The target is indole-3-glycerol phosphate synthase.

Target sequence: MTTILDQIFEEKRRDVNQLKMTLPVDELRKMVKDVPSCGDFKGALAGRECAVIAEVKFRSPSKGPLKKDLDPALIAESYEQNGAAAISVLTDRTFFGGEKLNLNIIRRVVALPLLRKDFILDAWQIYESRMLGADAILLIVAMLGENQLQEYLDLASALGMAALVEVHDRGELERALAAGADIVGINNRDLKTFVTDLNTSLELIGFIPRDRIAVTESGIRSREDIERLMAAGIGAFLIGETLMTAPDIGKKLRELLGNEGVAP

Starting nanobody sequence: EVQLVESGGGLVQPGGSLTLSCAASGFTFSFYIMAWYRQAPGKKRELVAGVSSGGFTQYMDSVKGRFTISRDNAKNSVYLQMNSLRAEDTAVYYCAAIELDDLYYDYWGQGTLVTVSS

The predicted pose of the binder on its target:
């Protein structure tokens, strides 16, 4: 065992294998036939100069300014009303304190595209994501083989979902682009050392073709951070803790958007 | 107020042992990966060891088999048992609370000096 992340992935694999024994993929395939068409996650990001993917997150590490008694529906409605381009929903209970049911809850109250933020390592989870009402999934290059990444991108596309393909370095970026990734998430946190550096986004953006969408994941605390990244050519930002710890979530989102997100 | 307070550093001979302790307060300890970093003079800070709330551990290659990280969630404490110490282990050791999803809520201690010298 080499890293905490490797051990997290193996635990997740065991959980998924048990779920597959209880609900076979063939039943999921039948269930997804009745799910409404996906929202346009890619278009939502591309249609904005500054696109925020606002994350619903209940496991707050800090005491203080955020009141945590709001339900996922109220948080999602506030994000939609205050200019989010899309909503990220944490669905891993063990490592993020997320919940799969939150996708269903949020889907019912907002029209924005929904990204399922979880550890996808089996095709079963891609079918599950579609059934739960996700419009996009997260694929982490560091945890997927070359053939798996291609296979999962193709499956997501066949189901009408977008994929946010997360990379940490140049080698992973090259793999993502070779697999045909349309939306590339740059995680500024090194998953082996946990060191975070916004320069990772600044260095990698130059290697991403202009016809692809670049998303910065982690490391966004302020409007100043966003402006710095926008100046380098990055127009989309996945933001969670900064929003969820603010005294007024809607006001914080408007601030990060440069007040351009004020709802009519 | 968030606090991470390290203790247990000191002067030790090569081949000796030390136990570092870190007491945490002011945040929900079980939500964090707890870690020890070190920084030698003129060098970048580097991850020595980490432990998740569920007990998954990670070590840098040069300390595997010599160092053991552990945590006590009931006491909001993390420990680093350092055995078979070498001169190159000389550094200031920092306790950190690392949030996996978002950068700006990582917390750091003030550090404790470990000197390995004959």
């Amino acid at each position: 065992m080499t890293t905490i992340l490797d051990q997290i992935f193996e635990e997740k694999r065991r959980d998924v294998n048990q779920l597959k024994m209880t609900l076979p993929v063939d039943e999921l395939r039948k269930m997804v036939k009745d799910v409404p068409s996906c929202g346009d996650f890619k278009g939502a990001l591309a249609g904005r100069e500054c696109a925020v993917i606002a994350e619903v997150k209940f496991r707050s590490p800090s005491k203080g300014p955020l009141k945590k008694d709001l339900d996922p529906a109220l948080i999602a409605e506030s994000y939609e009303q205050n200019g989010a381009a899309a909503i990220s929903v944490l669905t891993d209970r063990t490592f993020f304190g997320g919940e799969k049911l939150n996708l269903n809850i949020i889907r019912r109250v907002v029209a924005l595209p929904l990204l399922r933020k979880d550890f996808i390592l089996d095709a079963w989870q891609i079918y599950e994501s579609r059934m739960l009402g996700a419009d996009a999934i997260l694929l982490i290059v560091a945890m997927l083989g070359e053939n798996q990444l291609q296979e999962y991108l193709d499956l997501a596309s066949a189901l009408g979902m977008a994929a946010l393909v997360e990379v940490h370095d140049r080698g992973e970026l090259e793999r993502a682009l070779a697999a045909g990734a349309d939306i590339v998430g740059i995680n500024n946190r090194d998953l082996k050392t946990f060191v975070t550096d916004l320069n990772t986004s600044l260095e990698l953006i130059g290697f991403i073709p202009r016809d692809r969408i670049a998303v910065t994941e982690s490391g966004i605390r302020s409007r100043e951070d966003i402006e710095r990244l926008m100046a380098a050519g990055i127009g989309a930002f996945l933001i969670g803790e900064t929003l969820m710890t603010a005294p007024d979530i809607g006001k914080k989102l408007r601030e990060l958007l440069g007040n351009e997100g004020v709802a009519p | 107020e968030v606090q991470l307070v390290e203790s247990g550093g000191g002067l030790v001979q090569p081949g000796g042992s030390l136990t570092l302790s870190c007491a945490a307060s002011g945040f929900t300890f079980s939500f964090y990966i707890m870690a020890w970093y070190r920084q030698a003079p003129g060098k970048k800070r580097e991850l020595v060891a980490g432990v998740s709330s569920g007990g998954f551990t990670q070590y840098m290659d040069s300390v595997k088999g010599r160092f053991t990280i552990s945590r006590d969630n009931a006491k909001n404490s993390v420990y680093l048992q350092m055995n078979s110490l070498r001169a190159e282990d000389t550094a200031v050791y920092y306790c950190a609370a690392i949030e996996l999803d978002d950068l700006y809520y990582d917390y750091w201690g003030q550090g404790t000096l470990v000197t390995v010298s004959s």

All structures and binding outcomes described here are computed predictions, and none has been measured.

Round 1 tests p.Gly50Val in the binder's CDR2, where the glycine only grazes target Ile4. Against the starting design, predicted binding is worse. The variant cannot be placed reliably on the target, so no contacts explain the result, although a branched side chain may lack room here. The starting design remains the current lead.

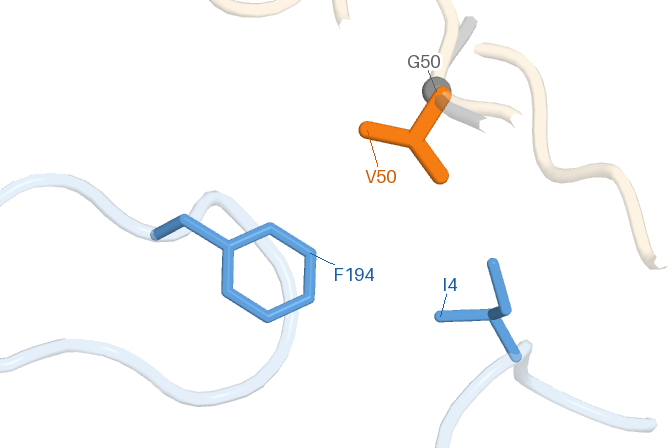
The p.Gly50Val site, with the old residue in gray, the new side chain in orange and target Ile4 and Phe194 in blue. Each close-up shows one of several predicted models, with close polar atoms joined by dashes; the text goes by what most predictions agree on, which may be fewer bonds.

Round 2 introduces p.Glu99Asp + p.Tyr104Gly in CDR3. Glu99 forms a salt bridge with target Lys57, and Tyr104 rests against target Gly219, Ile220 and Arg221. The pair appears to improve modelled binding and becomes the current lead. Asp99 bridges to target Arg59 as well as Lys57, while Gly104 makes little contact. Elsewhere, binder Phe31, Asp102 and Leu103 gain contacts with target Gly97, Ser218 and Glu217, respectively. The shorter acid may fit the basic patch better, and glycine may let the loop resettle, but their contributions cannot be separated.

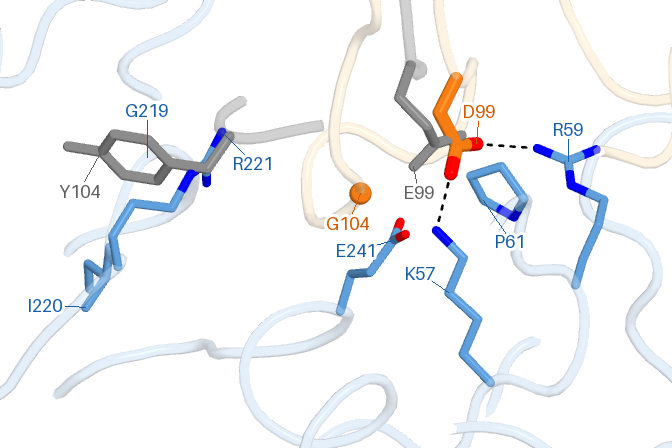
The p.Glu99Asp + p.Tyr104Gly sites with target Lys57, Arg59, Gly219, Ile220 and Arg221.

Round 3 makes p.Asp99Gln + p.Asp101Ile in CDR3. Asp99 pairs with target Lys57 and Arg59, and Asp101 with target Lys57 and Lys117. With these mutations installed, the nanobody is expected to be a far poorer binder than the current lead. The salt bridges at both positions vanish. Gln99 keeps a backbone hydrogen bond to target Arg189, and Ile101 lies against target Phe96 and Phe119. Nonpolar contact probably cannot replace the lost charge pairing.

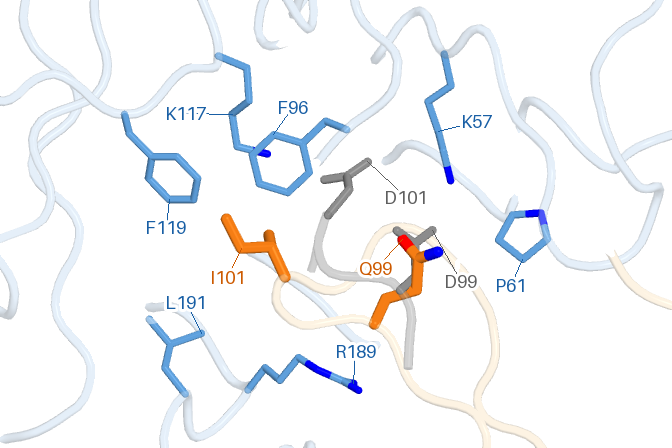
The p.Asp99Gln + p.Asp101Ile sites with target Lys57, Phe96, Lys117, Phe119 and Arg189.

Round 4 tests p.Asp101Asn alone. Besides bridging the target lysines, Asp101 touches target Leu90 and Phe96 and sits near the like-charged Glu55. Relative to the current lead, the computed outcome is worse. Asn101 keeps the packing and hydrogen-bonds to target Glu55 and Lys117, while binder Asp102 shifts its salt bridge from target Lys117 to Lys57. Because the amide nearly matches the acid in shape, the negative charge seems to matter here despite the neighboring glutamate.

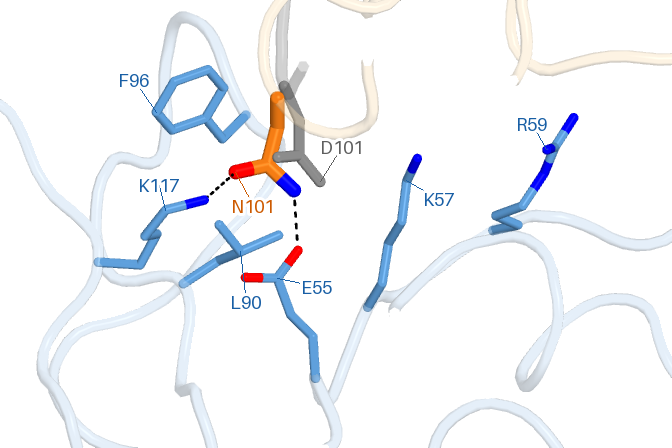
The p.Asp101Asn site with target Glu55, Lys57, Leu90, Phe96 and Lys117.

Round 5 combines p.Leu100Tyr + p.Gly104His in CDR3. Leu100 sits against target Ile8, Phe95 and Phe96, and Gly104 lightly brushes target Lys57, Arg189 and Glu241. The combination appears to impair predicted binding severely, and the current lead stands. No dependable bound arrangement emerges. Both mutations add a ring, so crowding is plausible at either position.

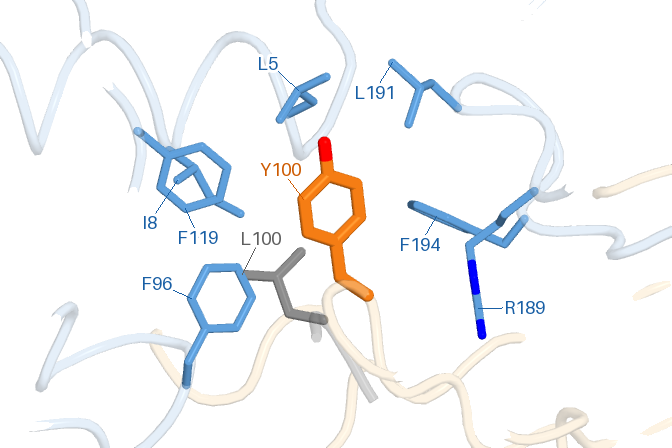
The p.Leu100Tyr site with target Ile8, Phe96, Phe119 and Phe194.

Round 6 introduces p.Phe56His + p.Asp101Tyr. Phe56, in CDR2, lies along the target helix bearing Gln7, Ile8 and Glu11, while Asp101 pairs with target Lys57 and Lys117. With both in place, the design is predicted to be much inferior to the current lead. His56 hydrogen-bonds to target Glu11 and touches Phe95 but leaves Ile8. Tyr101 contacts target Phe96, Lys117 and Phe119 without salt bridges. Losing the acid probably contributes, as in round 4, while the histidine's effect is unresolved.

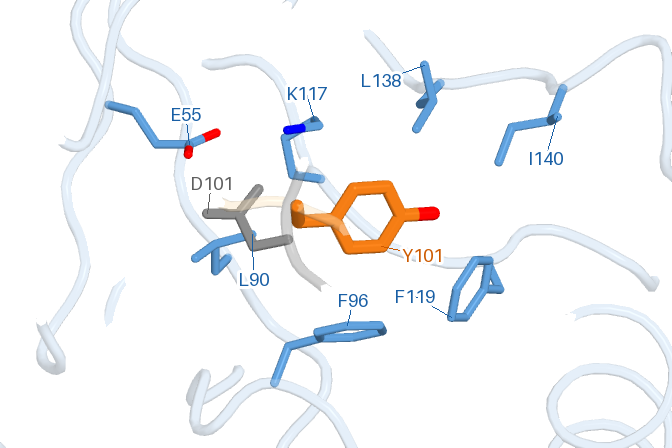
The p.Asp101Tyr site with target Glu55, Phe96, Lys117 and Phe119.

Round 7 makes p.Ile98Asp + p.Leu100Val in CDR3. Ile98 contacts target Phe194, and Leu100 covers target Ile8, Phe95 and Phe96. Compared with the current lead, modelled binding is far worse. The variant's position on the target is too uncertain to assign contacts. Placing a charge against a nonpolar ring could be costly, as could shortening the leucine, and neither change is isolated.

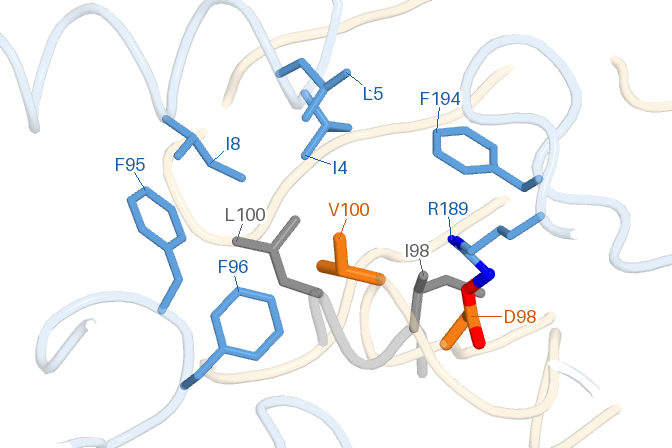
The p.Ile98Asp + p.Leu100Val sites with target Ile8, Phe95, Phe96 and Phe194.

Round 8 tests p.Phe31Asn in CDR1. Phe31 lies against target Arg59 and Gly97 and makes a backbone hydrogen bond to that arginine. The mutation appears to weaken predicted binding relative to the current lead. Asn31 preserves the Arg59 contacts but does not reach Gly97, and binder Asp102 loses its salt bridge to target Lys117. The small amide probably covers these target loops less well than the ring.

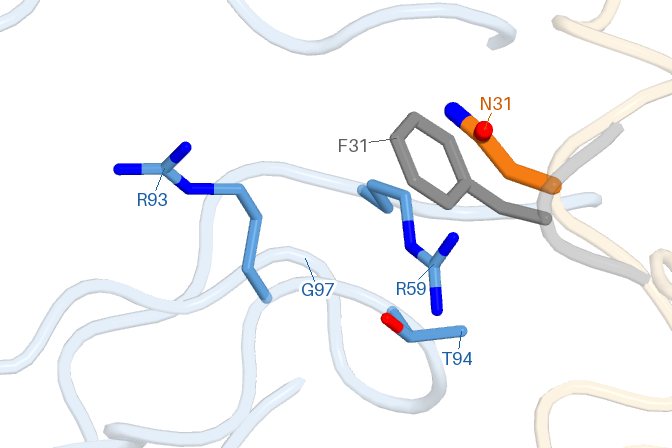
The p.Phe31Asn site with target Arg59, Arg93, Thr94 and Gly97.

Round 9 tests p.Phe31Asp, replacing the same ring beside target Arg59 and Gly97. With aspartate installed, the nanobody is expected to bind less well than the current lead. Asp31 gains a salt bridge to Arg59 but also misses Gly97. Binder Val2 and Tyr32 pick up target Ser62 and Ser60, respectively, while binder Phe56 and Thr57 lose contacts with the target's first helix. Together, the polar substitutions suggest that broad packing is worth more here than charge pairing.

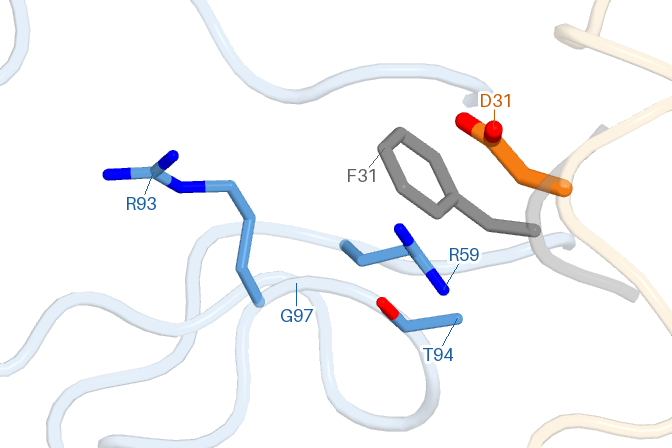
The p.Phe31Asp site with target Arg59, Arg93, Thr94 and Gly97.

Round 10 combines p.Gly50Asn + p.Phe56Met in CDR2. Gly50 just reaches target Ile4, and Phe56 rests on target Gln7, Ile8 and Glu11. Against the current lead, the prediction is much worse. The complex is not modelled with confidence, leaving the cause open. A shortage of space at binder position 50 would also fit round 1, although removing the ring at position 56 may contribute.

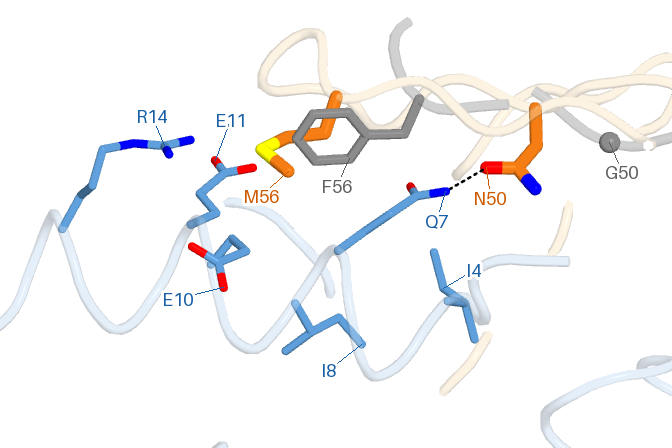
The p.Gly50Asn + p.Phe56Met sites with target Ile4, Gln7, Ile8 and Glu11.

Round 11 makes p.Asp102Asn in CDR3. Asp102 forms a salt bridge with target Lys117, hydrogen-bonds to target Asn187 and lies close to target Glu166 and Glu217. The mutation appears to strengthen computed binding and is carried into the current lead. Asn102 hydrogen-bonds to target Lys117, Asn187, Glu217 and Ser218. The neutral amide probably relieves repulsion from the glutamates, and it can donate hydrogen bonds as well as accept them. The same substitution thus has opposite predicted effects at binder positions 101 and 102.

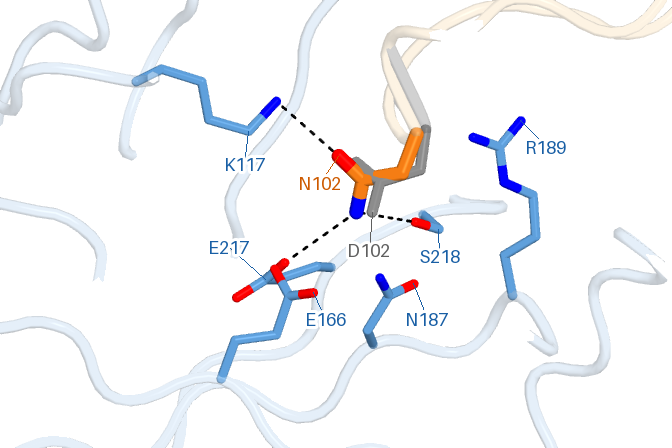
The p.Asp102Asn site with target Lys117, Glu166, Asn187, Glu217 and Ser218.

Round 12 tests p.Asn102Phe, replacing the amide bonded to target Lys117, Asn187, Glu217 and Ser218. With phenylalanine in place, the design is predicted to be inferior to the current lead. Phe102 lies against target Arg189, Leu191 and Phe194 and makes backbone hydrogen bonds to Arg189 and Ser218, but the side-chain network is gone. Binder Asp99 and Leu103 also lose backbone hydrogen bonds to target Arg189 and Glu241, respectively. The added packing seems not to repay these polar losses.

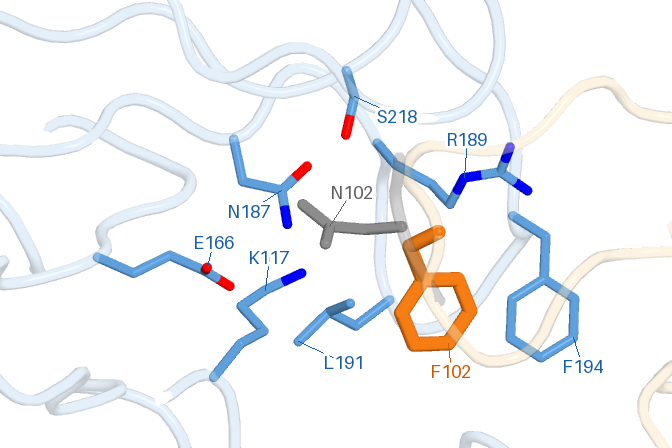
The p.Asn102Phe site with target Lys117, Asn187, Arg189, Leu191 and Phe194.

Round 13 introduces p.Leu100Ile + p.Tyr105Phe in CDR3. Leu100 contacts target Ile8, Phe95 and Phe96, and Tyr105 contacts target Arg221, Glu241 and Thr242. Versus the current lead, predicted binding is better, and both mutations are kept. Each new residue retains its predecessor's partners, and Phe105 also reaches target Thr245. Reshaping the aliphatic side chain or removing the hydroxyl may give a closer fit, but neither can be credited alone.

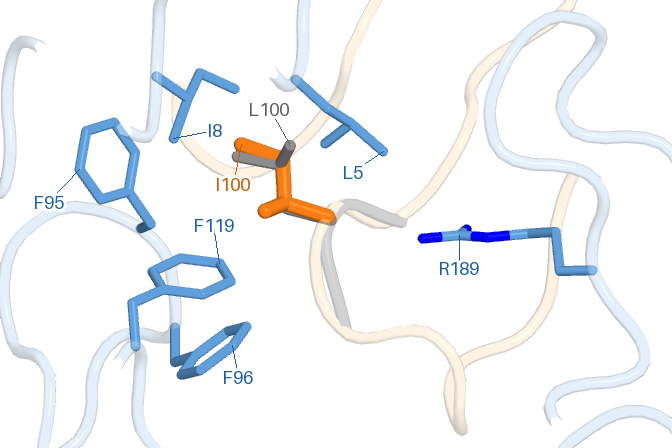
The p.Leu100Ile site with target Ile8, Phe95, Phe96 and Arg189.

Round 14 tests p.Gly104Ile, where the glycine makes only glancing contact with target Lys57 and Glu241. The mutation appears to impair modelled binding greatly, so the current lead is retained. No trustworthy placement is available to explain why. The starting design accommodates tyrosine here, so size alone is an incomplete explanation. The loop as now arranged may depend on glycine's flexibility or compactness.

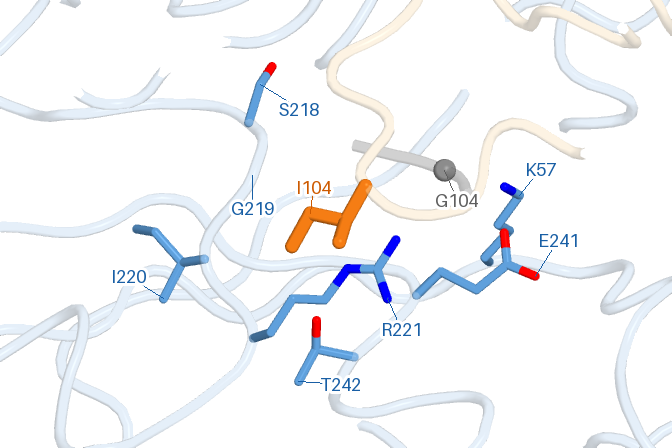
The p.Gly104Ile variant overlaid on the pose of its parent design, with target Lys57, Gly219, Arg221 and Glu241.

The best design overall comes from round 13 and carries p.Glu99Asp + p.Leu100Ile + p.Asp102Asn + p.Tyr104Gly + p.Tyr105Phe. It is predicted to bind far better than the starting nanobody, and its interface is modelled with confidence.

Final sequence: EVQLVESGGGLVQPGGSLTLSCAASGFTFSFYIMAWYRQAPGKKRELVAGVSSGGFTQYMDSVKGRFTISRDNAKNSVYLQMNSLRAEDTAVYYCAAIDIDNLGFDYWGQGTLVTVSS

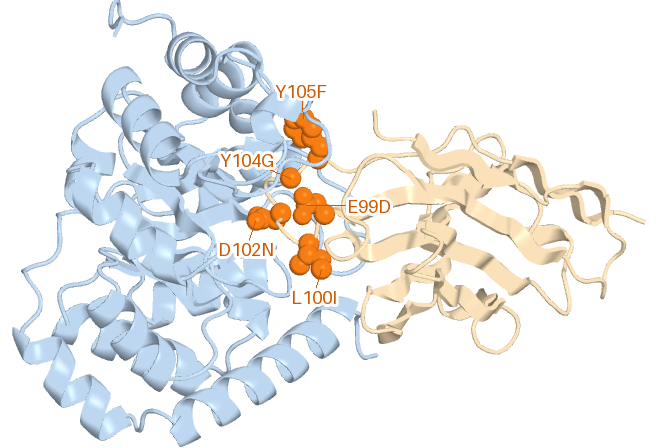
The whole final complex, with the target in pale blue, the binder in pale orange and the side chains that differ from the start as orange spheres.

The predictions favor a binder whose CDR3 matches the target's mixed chemistry position by position. Aspartates at binder positions 99 and 101 serve the basic patch of target Lys57, Arg59 and Lys117, whereas position 102 prefers a neutral amide beside target Glu166 and Glu217. Nonpolar residues surround these polar contacts: binder Ile98 meets target Phe194, binder Ile100 meets target Ile8, Phe95 and Phe96, and binder Leu103 and Phe105 lie around target Glu241. Outside CDR3, phenylalanine is favored over small polar residues at position 31. Binder Phe56 covers the target's first helix, although it is never varied alone.

The predictions disfavor removing the charge at binder position 101, placing an aromatic ring at 102, and replacing the glycines at 50 and 104 with branched side chains. They also caution against valuing a salt bridge in isolation, since at positions 31 and 102 the preferred residue does without one.